User: How does this antibody Fv sit on its target, a ubiquitin-like domain-containing protein from Halobacteria?

Target: MGERIHVEGTEVPVESGTTVQQLKERLGRDDGELATYEENGEVKVLGDRDIVADAVPEETNIILTDINT

Starting design: VH: QVKLQQSGAEFVKAGASVKLSCKTSGYTFTHRFIHWVKQSPGQGLEWIGEIFPRDDSTNYNQKFKGKATLTVDKSSSTAYMHLNSLTSEDSAVYYCTSRNGEDDSWGQGTTVTVSS VL: DIELTQSPLSLPVSLGDQASISCTSSQSLFSKNIYSLFHWYLQKPGQSPKLLIYTISTRVSGVPDRFSGSGSGTDFTLKISRVEAADLGIYFCSQEDPKSITFGGGTKLEIK

In silico complex, binder last:
């Protein structure tokens, strides 16, 4: 399981079955922030219902962006 | 390979209830939401609601609150939808579906036919 | 609640034509403190719906590049550059937010 995930460069341990929404809550981030990551030069979007460890490779860096600013 | 296998067609009388099942395989049952969708010929697709098997949490479309109840059985990796007080308006094809990112899976659909 | 309105409801075409399907939301999908993901589904005759475009413009694996999605805010478009027989069926737009999912009314792509 990809339990070693980076969020904006900082390693964050992620339990199996953690959703993107739960990750944002645990980090004190805004519900309205868009989660993305890069795979093979392409930016990919993570939805709030997605399971972080299942959706991204281990050591993936996730970026949270407020698309309304 | 993710697979959602739905129960067979239902032919029921108005006023009765029905319980539809959706058996899943090919992924960890507690790691995806399961959604239920109604398709009737003039109305297209309507989301009924969702259940997250990890914690049994649910969200319902307001239109279906009181009509539909979603449950899961973790030991059999099966989701259920109970529809009560059936009327002809409930005659439709009902789908279960699950997705993680782009990985989209739908059951084959269960036809419910309600007779007066 | 967010409503999605598709246009047209029926789109008759000849094979090889370009097709364009519109979906309009009743409110912006990218407003403050609200973030919705927008998708397109295709339901071919006799089949279950299937995800076609994820998050406005990302084609799901196996979807040909003659499909393109675009849009922002309230207005979203799906284009098919050269319609083939395999593209016929009903197209649904969809949005998801943390507590709900909405579908558009559908656009039937059919042969003239």
């Amino acid at each position: 399981m990809g339990e070693r995930i980076h969020v904006e460069g900082t390693e964050v341990p992620v339990e199996s079955g953690t959703t993107v929404q739960q990750l944002k809550e645990r980090l004190g981030r805004d519900d309205g922030e868009l989660a993305t990551y890069e795979e093979n030069g392409e930016v990919k979007v993570l939805g709030d219902r997605d399971i972080v460890a299942d959706a991204v490779p281990e050591e993936t860096n996730i970026i949270l962006t407020d698309i309304n600013t | 390979q993710v697979k959602l296998q739905q129960s067979g067609a239902e032919f029921v009388k108005a006023g009765a209830s029905v319980k539809l099942s959706c058996k899943t395989s090919g992924y960890t049952f507690t790691h995806r939401f399961i959604h239920w969708v109604k398709q009737s010929p003039g109305q297209g697709l309507e989301w009924i609601g969702e259940i997250f098997p990890r914690d049994d949490s649910t969200n319902y479309n307001q239109k279906f609150k009181g009509k539909a109840t979603l449950t899961v059985d973790k030991s059999s990796s099966t989701a259920y939808m109970h529809l009560n007080s059936l009327t002809s308006e409930d005659s439709a094809v009902y789908y279960c579906t699950s997705r993680n990112g782009e990985d989209d899976s739908w059951g084959q659909g269960t036809t419910v036919t309600v007779s007066s | 609640d967010i409503e999605l309105t598709q246009s047209p409801l029926s789109l008759p075409v000849s094979l090889g034509d370009q097709a364009s399907i519109s979906c309009t939301s009743s409110q912006s999908l990218f407003s403050k403190n609200i973030y919705s993901l927008f998708h397109w589904y295709l339901q071919k005759p006799g089949q279950s719906p299937k995800l076609l475009i994820y998050t406005i413009s990302t084609r799901v694996s196996g979807v040909p590049d003659r499909f393109s999605g675009s849009g922002s805010g309230t207005d979203f478009t799906l284009k098919i550059s050269r319609v083939e027989a395999a593209d016929l069926g009903i197209y649904f737009c969809s949005q998801e937010d943390p507590k709900s999912i909405t579908f558009g009314g559908g656009t039937k792509l059919e042969i003239k």

Advisor: All structures and binding effects here are computed, not measured. HC and LC mark the antibody's heavy and light chains, each numbered sequentially; other residues are the target's.

Target Arg49 is surrounded by HC Phe33, salt bridges from HC Glu50 and LC Glu96, and the backbone of LC Asp97 and Pro98. CDR-H1 and CDR-H2 cover target Glu15 to Thr19, CDR-H3 reaches Lys44, Asp50 and Ile51, and the light chain meets Gly32, Leu34, Val45 and Ile67. Each trial is compared with the reference, the best design so far.

User: Should HC Phe52→Leu, in CDR-H2, be considered a gain-of-binding replacement?

Advisor: No, it is predicted to lose binding. Phenylalanine packs against target Thr19 and Ile51, and leucine may be too small to substitute for that flat ring. The variant has no reliably placed complex, so its contacts are unknown.

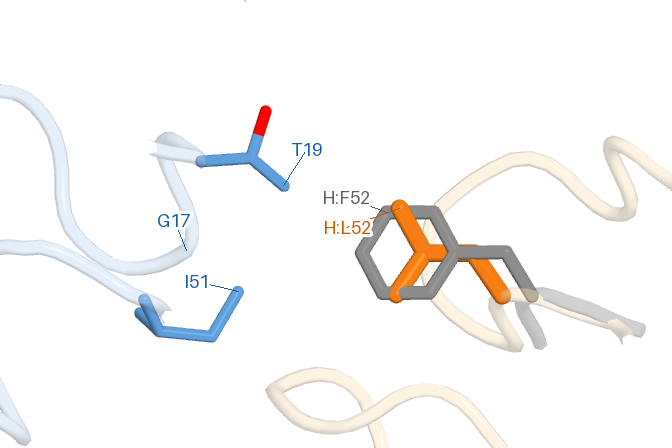
HC Phe52→Leu near target Gly17, Thr19 and Ile51, with the old side chain gray, the new one orange and the target blue. Throughout, dashed lines are the polar contacts of just the one model drawn; a bond that most other predictions lack is treated as absent in the text.

User: True or false: LC Ser31→Tyr, in CDR-L1, changes binding very little.

Advisor: True, as modelled, so the reference stands. Serine only grazes target Asn68, and tyrosine finds no lasting contact, so the added ring apparently goes unused.

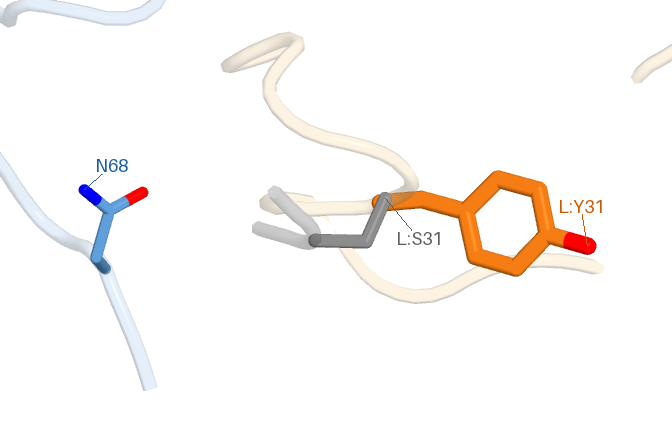
LC Ser31→Tyr beside target Asn68.

User: Would you expect HC Gly101→Val, in CDR-H3, to help engage the target?

Advisor: Yes, it is expected to help, and it becomes the reference. The backbone hydrogen bond to target Asp50 survives, while valine adds packing against Asp50 and the helical Ala55. It probably fills space that glycine leaves empty.

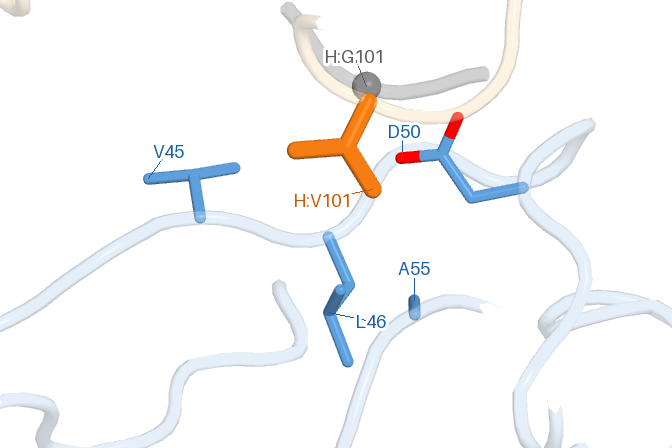
HC Gly101→Val with target Val45, Leu46, Asp50 and Ala55.

User: Is LC Asp97→Gly, in CDR-L3, expected to enhance or reduce affinity?

Advisor: It is expected to enhance it, and joins Val101 in the reference. The hydrogen bond to target Arg49 comes from the backbone, so glycine keeps it, and neighbouring LC Glu96 now packs against that arginine. A more flexible loop may settle closer; shedding a negative charge near an acidic target could also help.

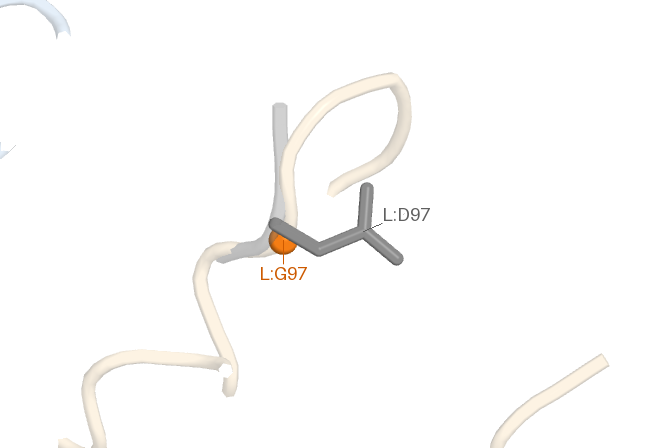
LC Asp97→Gly, with no target residue close enough to be drawn.

User: Classify LC Thr55→Ser, in CDR-L2, as affinity-enhancing, affinity-reducing or neutral.

Advisor: Affinity-reducing, by prediction. Both residues rest against Val45 on a target strand, but serine lacks threonine's methyl group and presumably covers that nonpolar side chain less well.

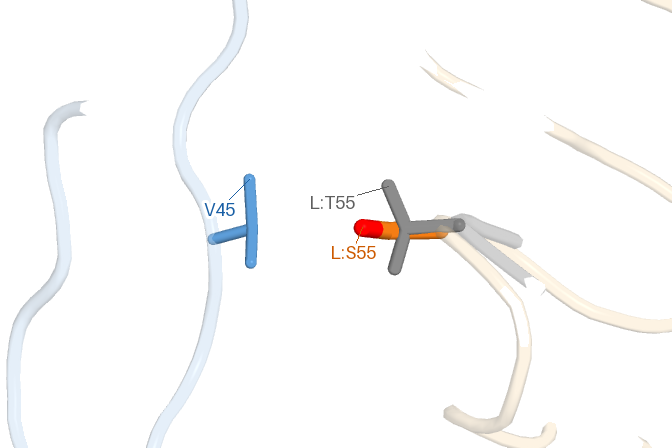
LC Thr55→Ser beside target Val45.

User: Is binding preserved with LC Leu37→Ile, in CDR-L1?

Advisor: No, predicted binding falls sharply. Leucine lightly touches target Leu34, Val45 and Gly47; isoleucine brushes Val45, Leu46 and Gly47. LC Tyr35 leaves target Leu34 and Ile67 to pack and hydrogen-bond at Asp31, while HC Arg54 gains a bond to the target's Ser16 backbone. Branching nearer the backbone may disturb how CDR-L1 sits.

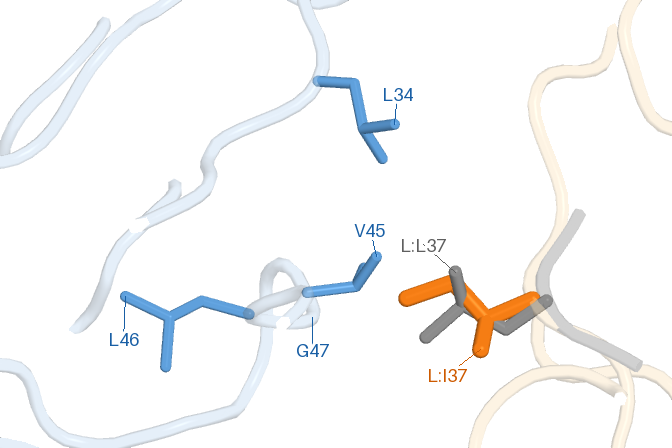
LC Leu37→Ile with target Leu34, Val45, Leu46 and Gly47.

User: Does LC Leu37→Val count as a gain-of-binding replacement?

Advisor: No, it too brings a large predicted loss. Valine grazes only target Gly47, and LC Tyr35 loses the hydrogen bond it makes to target Asp48 in the reference. Both beta-branched replacements unsettle Tyr35, suggesting that leucine's shape supports it.

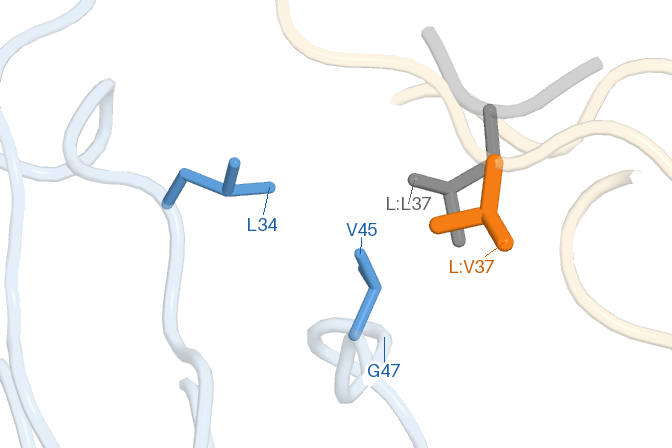
LC Leu37→Val with target Leu34, Val45 and Gly47.

User: True or false: HC Phe52→Asn changes binding very little.

Advisor: False; modelled binding deteriorates greatly. Packing on target Thr19 and Ile51 vanishes, and the small polar amide makes no stable contact. HC Arg54 gains a hydrogen bond to the target's Ser16 backbone, evidently too little to make up for the ring.

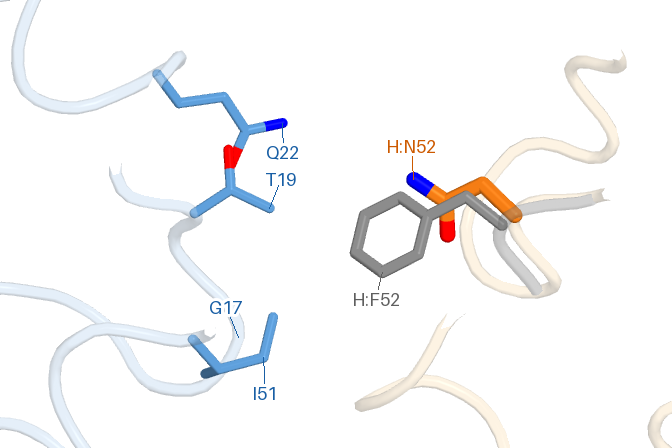
HC Phe52→Asn with target Gly17, Thr19, Gln22 and Ile51.

User: Would you expect HC Arg54→Tyr, in CDR-H2, to help?

Advisor: No, it is expected to hinder engagement severely. Arginine forms a salt bridge with target Glu15, packs on Gly17 and hydrogen-bonds to its backbone. Tyrosine retains the packing and hydrogen-bonds to Glu15, but loses the salt bridge and backbone bond. HC His31 also loses its bond to target Asp54. The rigid ring may fit poorly against this loop.

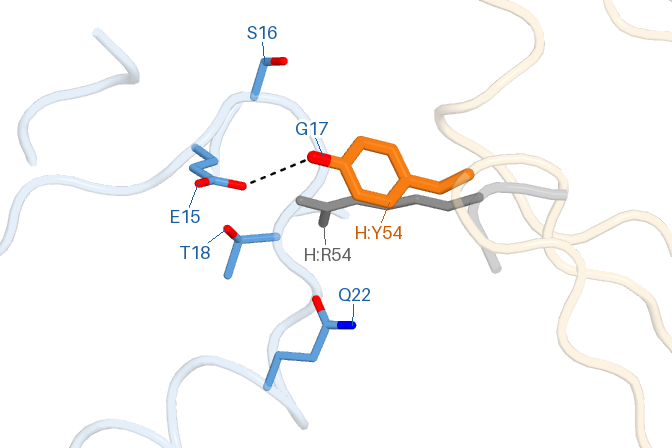
HC Arg54→Tyr with target Glu15 to Thr18 and Gln22.

User: Is HC Arg54→Asn expected to enhance or reduce affinity?

Advisor: Neither is expected, so arginine stays. Asparagine merely skims target Gly17, while framework LC Tyr54 picks up a bond to the target's Val45 backbone. The salt bridge thus seems dispensable, which points to bulk or shape as tyrosine's problem.

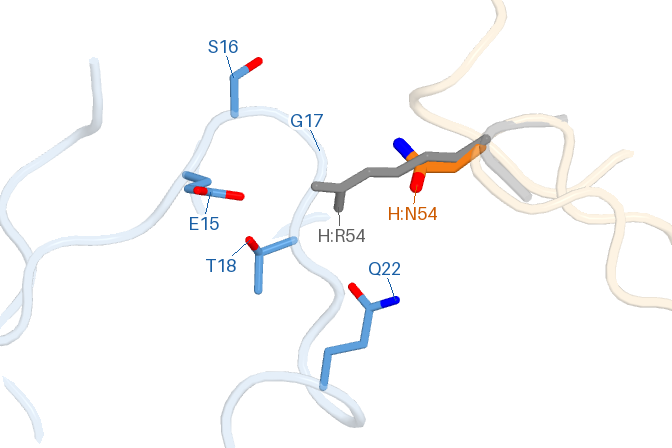
HC Arg54→Asn with target Glu15 to Thr18 and Gln22.

User: How would you classify HC Phe33→Leu, in CDR-H1?

Advisor: Strongly affinity-reducing in the predictions. Phenylalanine lies against target Arg49, where an aromatic face can offer a cation–π interaction that leucine cannot. That explanation is tentative, since the variant yields no trustworthy binding arrangement.

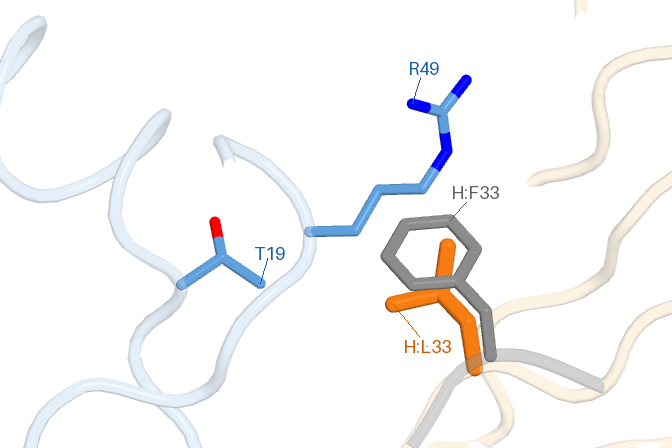
HC Phe33→Leu with target Thr19 and Arg49.

User: Is binding preserved with LC Tyr35→Phe, in CDR-L1?

Advisor: No, it is predicted to weaken. The ring still meets target Gly32 and Ile67, but the hydrogen bond to Asp48 and packing on Leu34 disappear. The hydroxyl probably anchors the ring as well as supplying a bond.

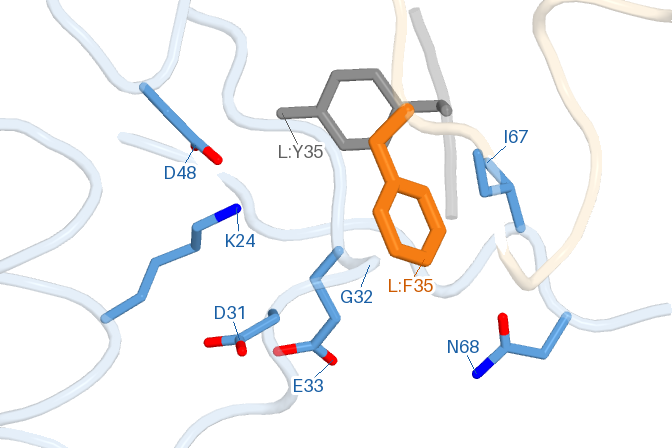
LC Tyr35→Phe amid target residues including Gly32, Asp48 and Ile67.

User: Should HC Arg54→Gln be considered a gain-of-binding replacement?

Advisor: Yes, it gains predicted binding and is carried into the reference. Glutamine keeps the hydrogen bond to the target's Gly17 backbone and adds one to the helical Gln22. This apparently outweighs losing the Glu15 salt bridge, the Gly17 packing and HC His31's bond to target Ser16. One carbon longer than asparagine, it seems able to reach both partners.

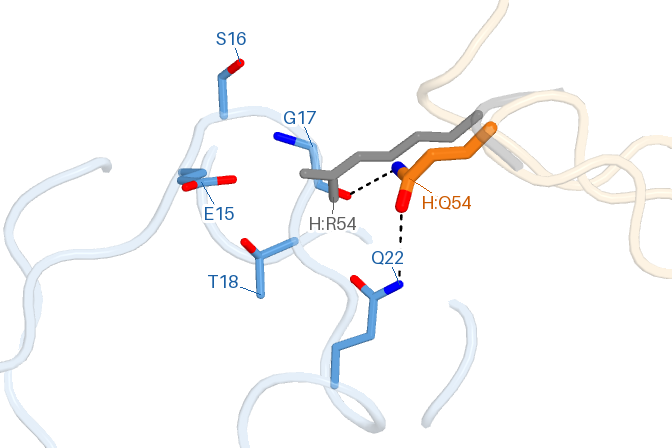
HC Arg54→Gln with target Glu15 to Thr18 and Gln22.

User: True or false: HC Phe52→Tyr changes binding very little.

Advisor: False; computed binding deteriorates markedly. Phenylalanine packs on target Thr19 in this reference. Tyrosine keeps that, adds Ile51 and hydrogen-bonds to the Gly17 backbone, so the contacts do not explain the loss.

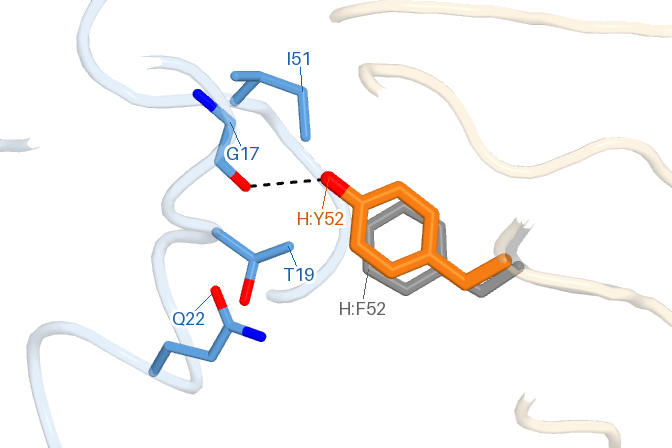
HC Phe52→Tyr with target Gly17, Thr19, Gln22 and Ile51.

User: Would you expect LC Asn33→Tyr, in CDR-L1, to help?

Advisor: No, modelled engagement seems unaffected, and asparagine stays. It brushes target Asp30, Gly32 and Asn68, while tyrosine brushes Asp31 and Gly32. Neither takes a firm hold on these loops.

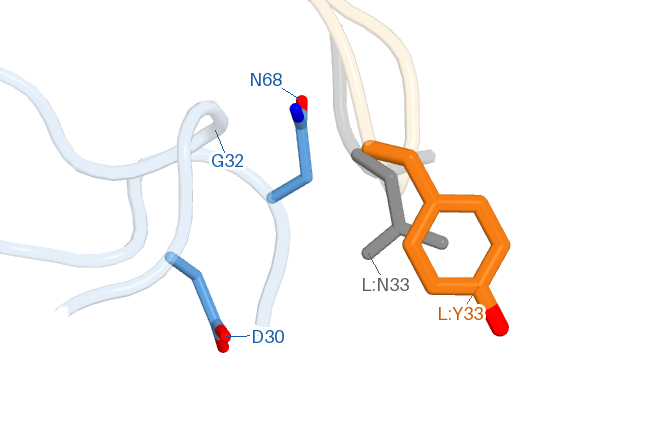
LC Asn33→Tyr with target Asp30, Gly32 and Asn68.

User: Is LC Ser31→Gly expected to enhance or reduce affinity?

Advisor: Neither is expected, and the reference is unchanged. A faint touch on target Asn68 becomes a hydrogen bond from glycine's backbone, and LC Tyr54 gains one to the target's Val45 backbone. Extra bonds evidently need not improve a design.

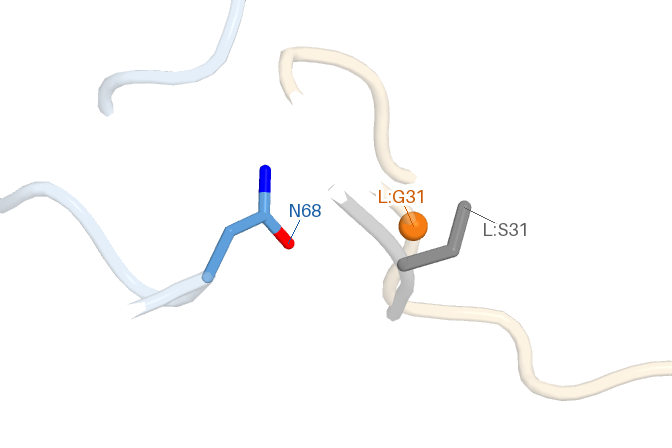
LC Ser31→Gly beside target Asn68.

User: Which design comes out best overall?

Advisor: The one combining HC Gly101→Val, LC Asp97→Gly and HC Arg54→Gln. It is predicted to bind far better than the start, with a confidently modelled interface.

Final design: VH: QVKLQQSGAEFVKAGASVKLSCKTSGYTFTHRFIHWVKQSPGQGLEWIGEIFPQDDSTNYNQKFKGKATLTVDKSSSTAYMHLNSLTSEDSAVYYCTSRNVEDDSWGQGTTVTVSS VL: DIELTQSPLSLPVSLGDQASISCTSSQSLFSKNIYSLFHWYLQKPGQSPKLLIYTISTRVSGVPDRFSGSGSGTDFTLKISRVEAADLGIYFCSQEGPKSITFGGGTKLEIK

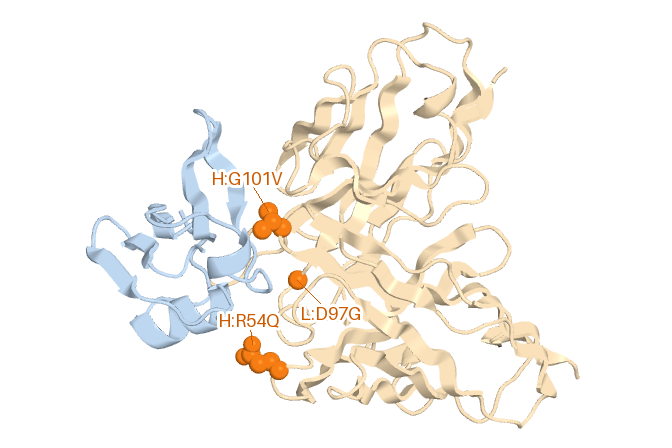
The whole final complex, target pale blue and binder pale orange, with side chains that differ from the start as orange spheres.

User: What does this target want from a binder?

Advisor: The predictions favor enclosing target Arg49 with an aromatic ring at HC 33 and a flexible glycine at LC 97, alongside the untested acidic partners HC Glu50 and LC Glu96. They favor phenylalanine at HC 52 against target Thr19, glutamine at HC 54 bridging Gly17 and Gln22, and a compact hydrophobic valine at HC 101 against Asp50 and Ala55. On the light chain, they prefer Tyr35 with its hydroxyl toward target Asp48, Leu37 nearby, and Thr55 against target Val45.

They disfavor leucine in place of either heavy-chain phenylalanine, polar groups at HC 52, tyrosine at HC 54, beta-branching at LC 37, and trimming LC Tyr35 or Thr55. LC 31 and 33 tolerate the replacements tried but offer no predicted gain.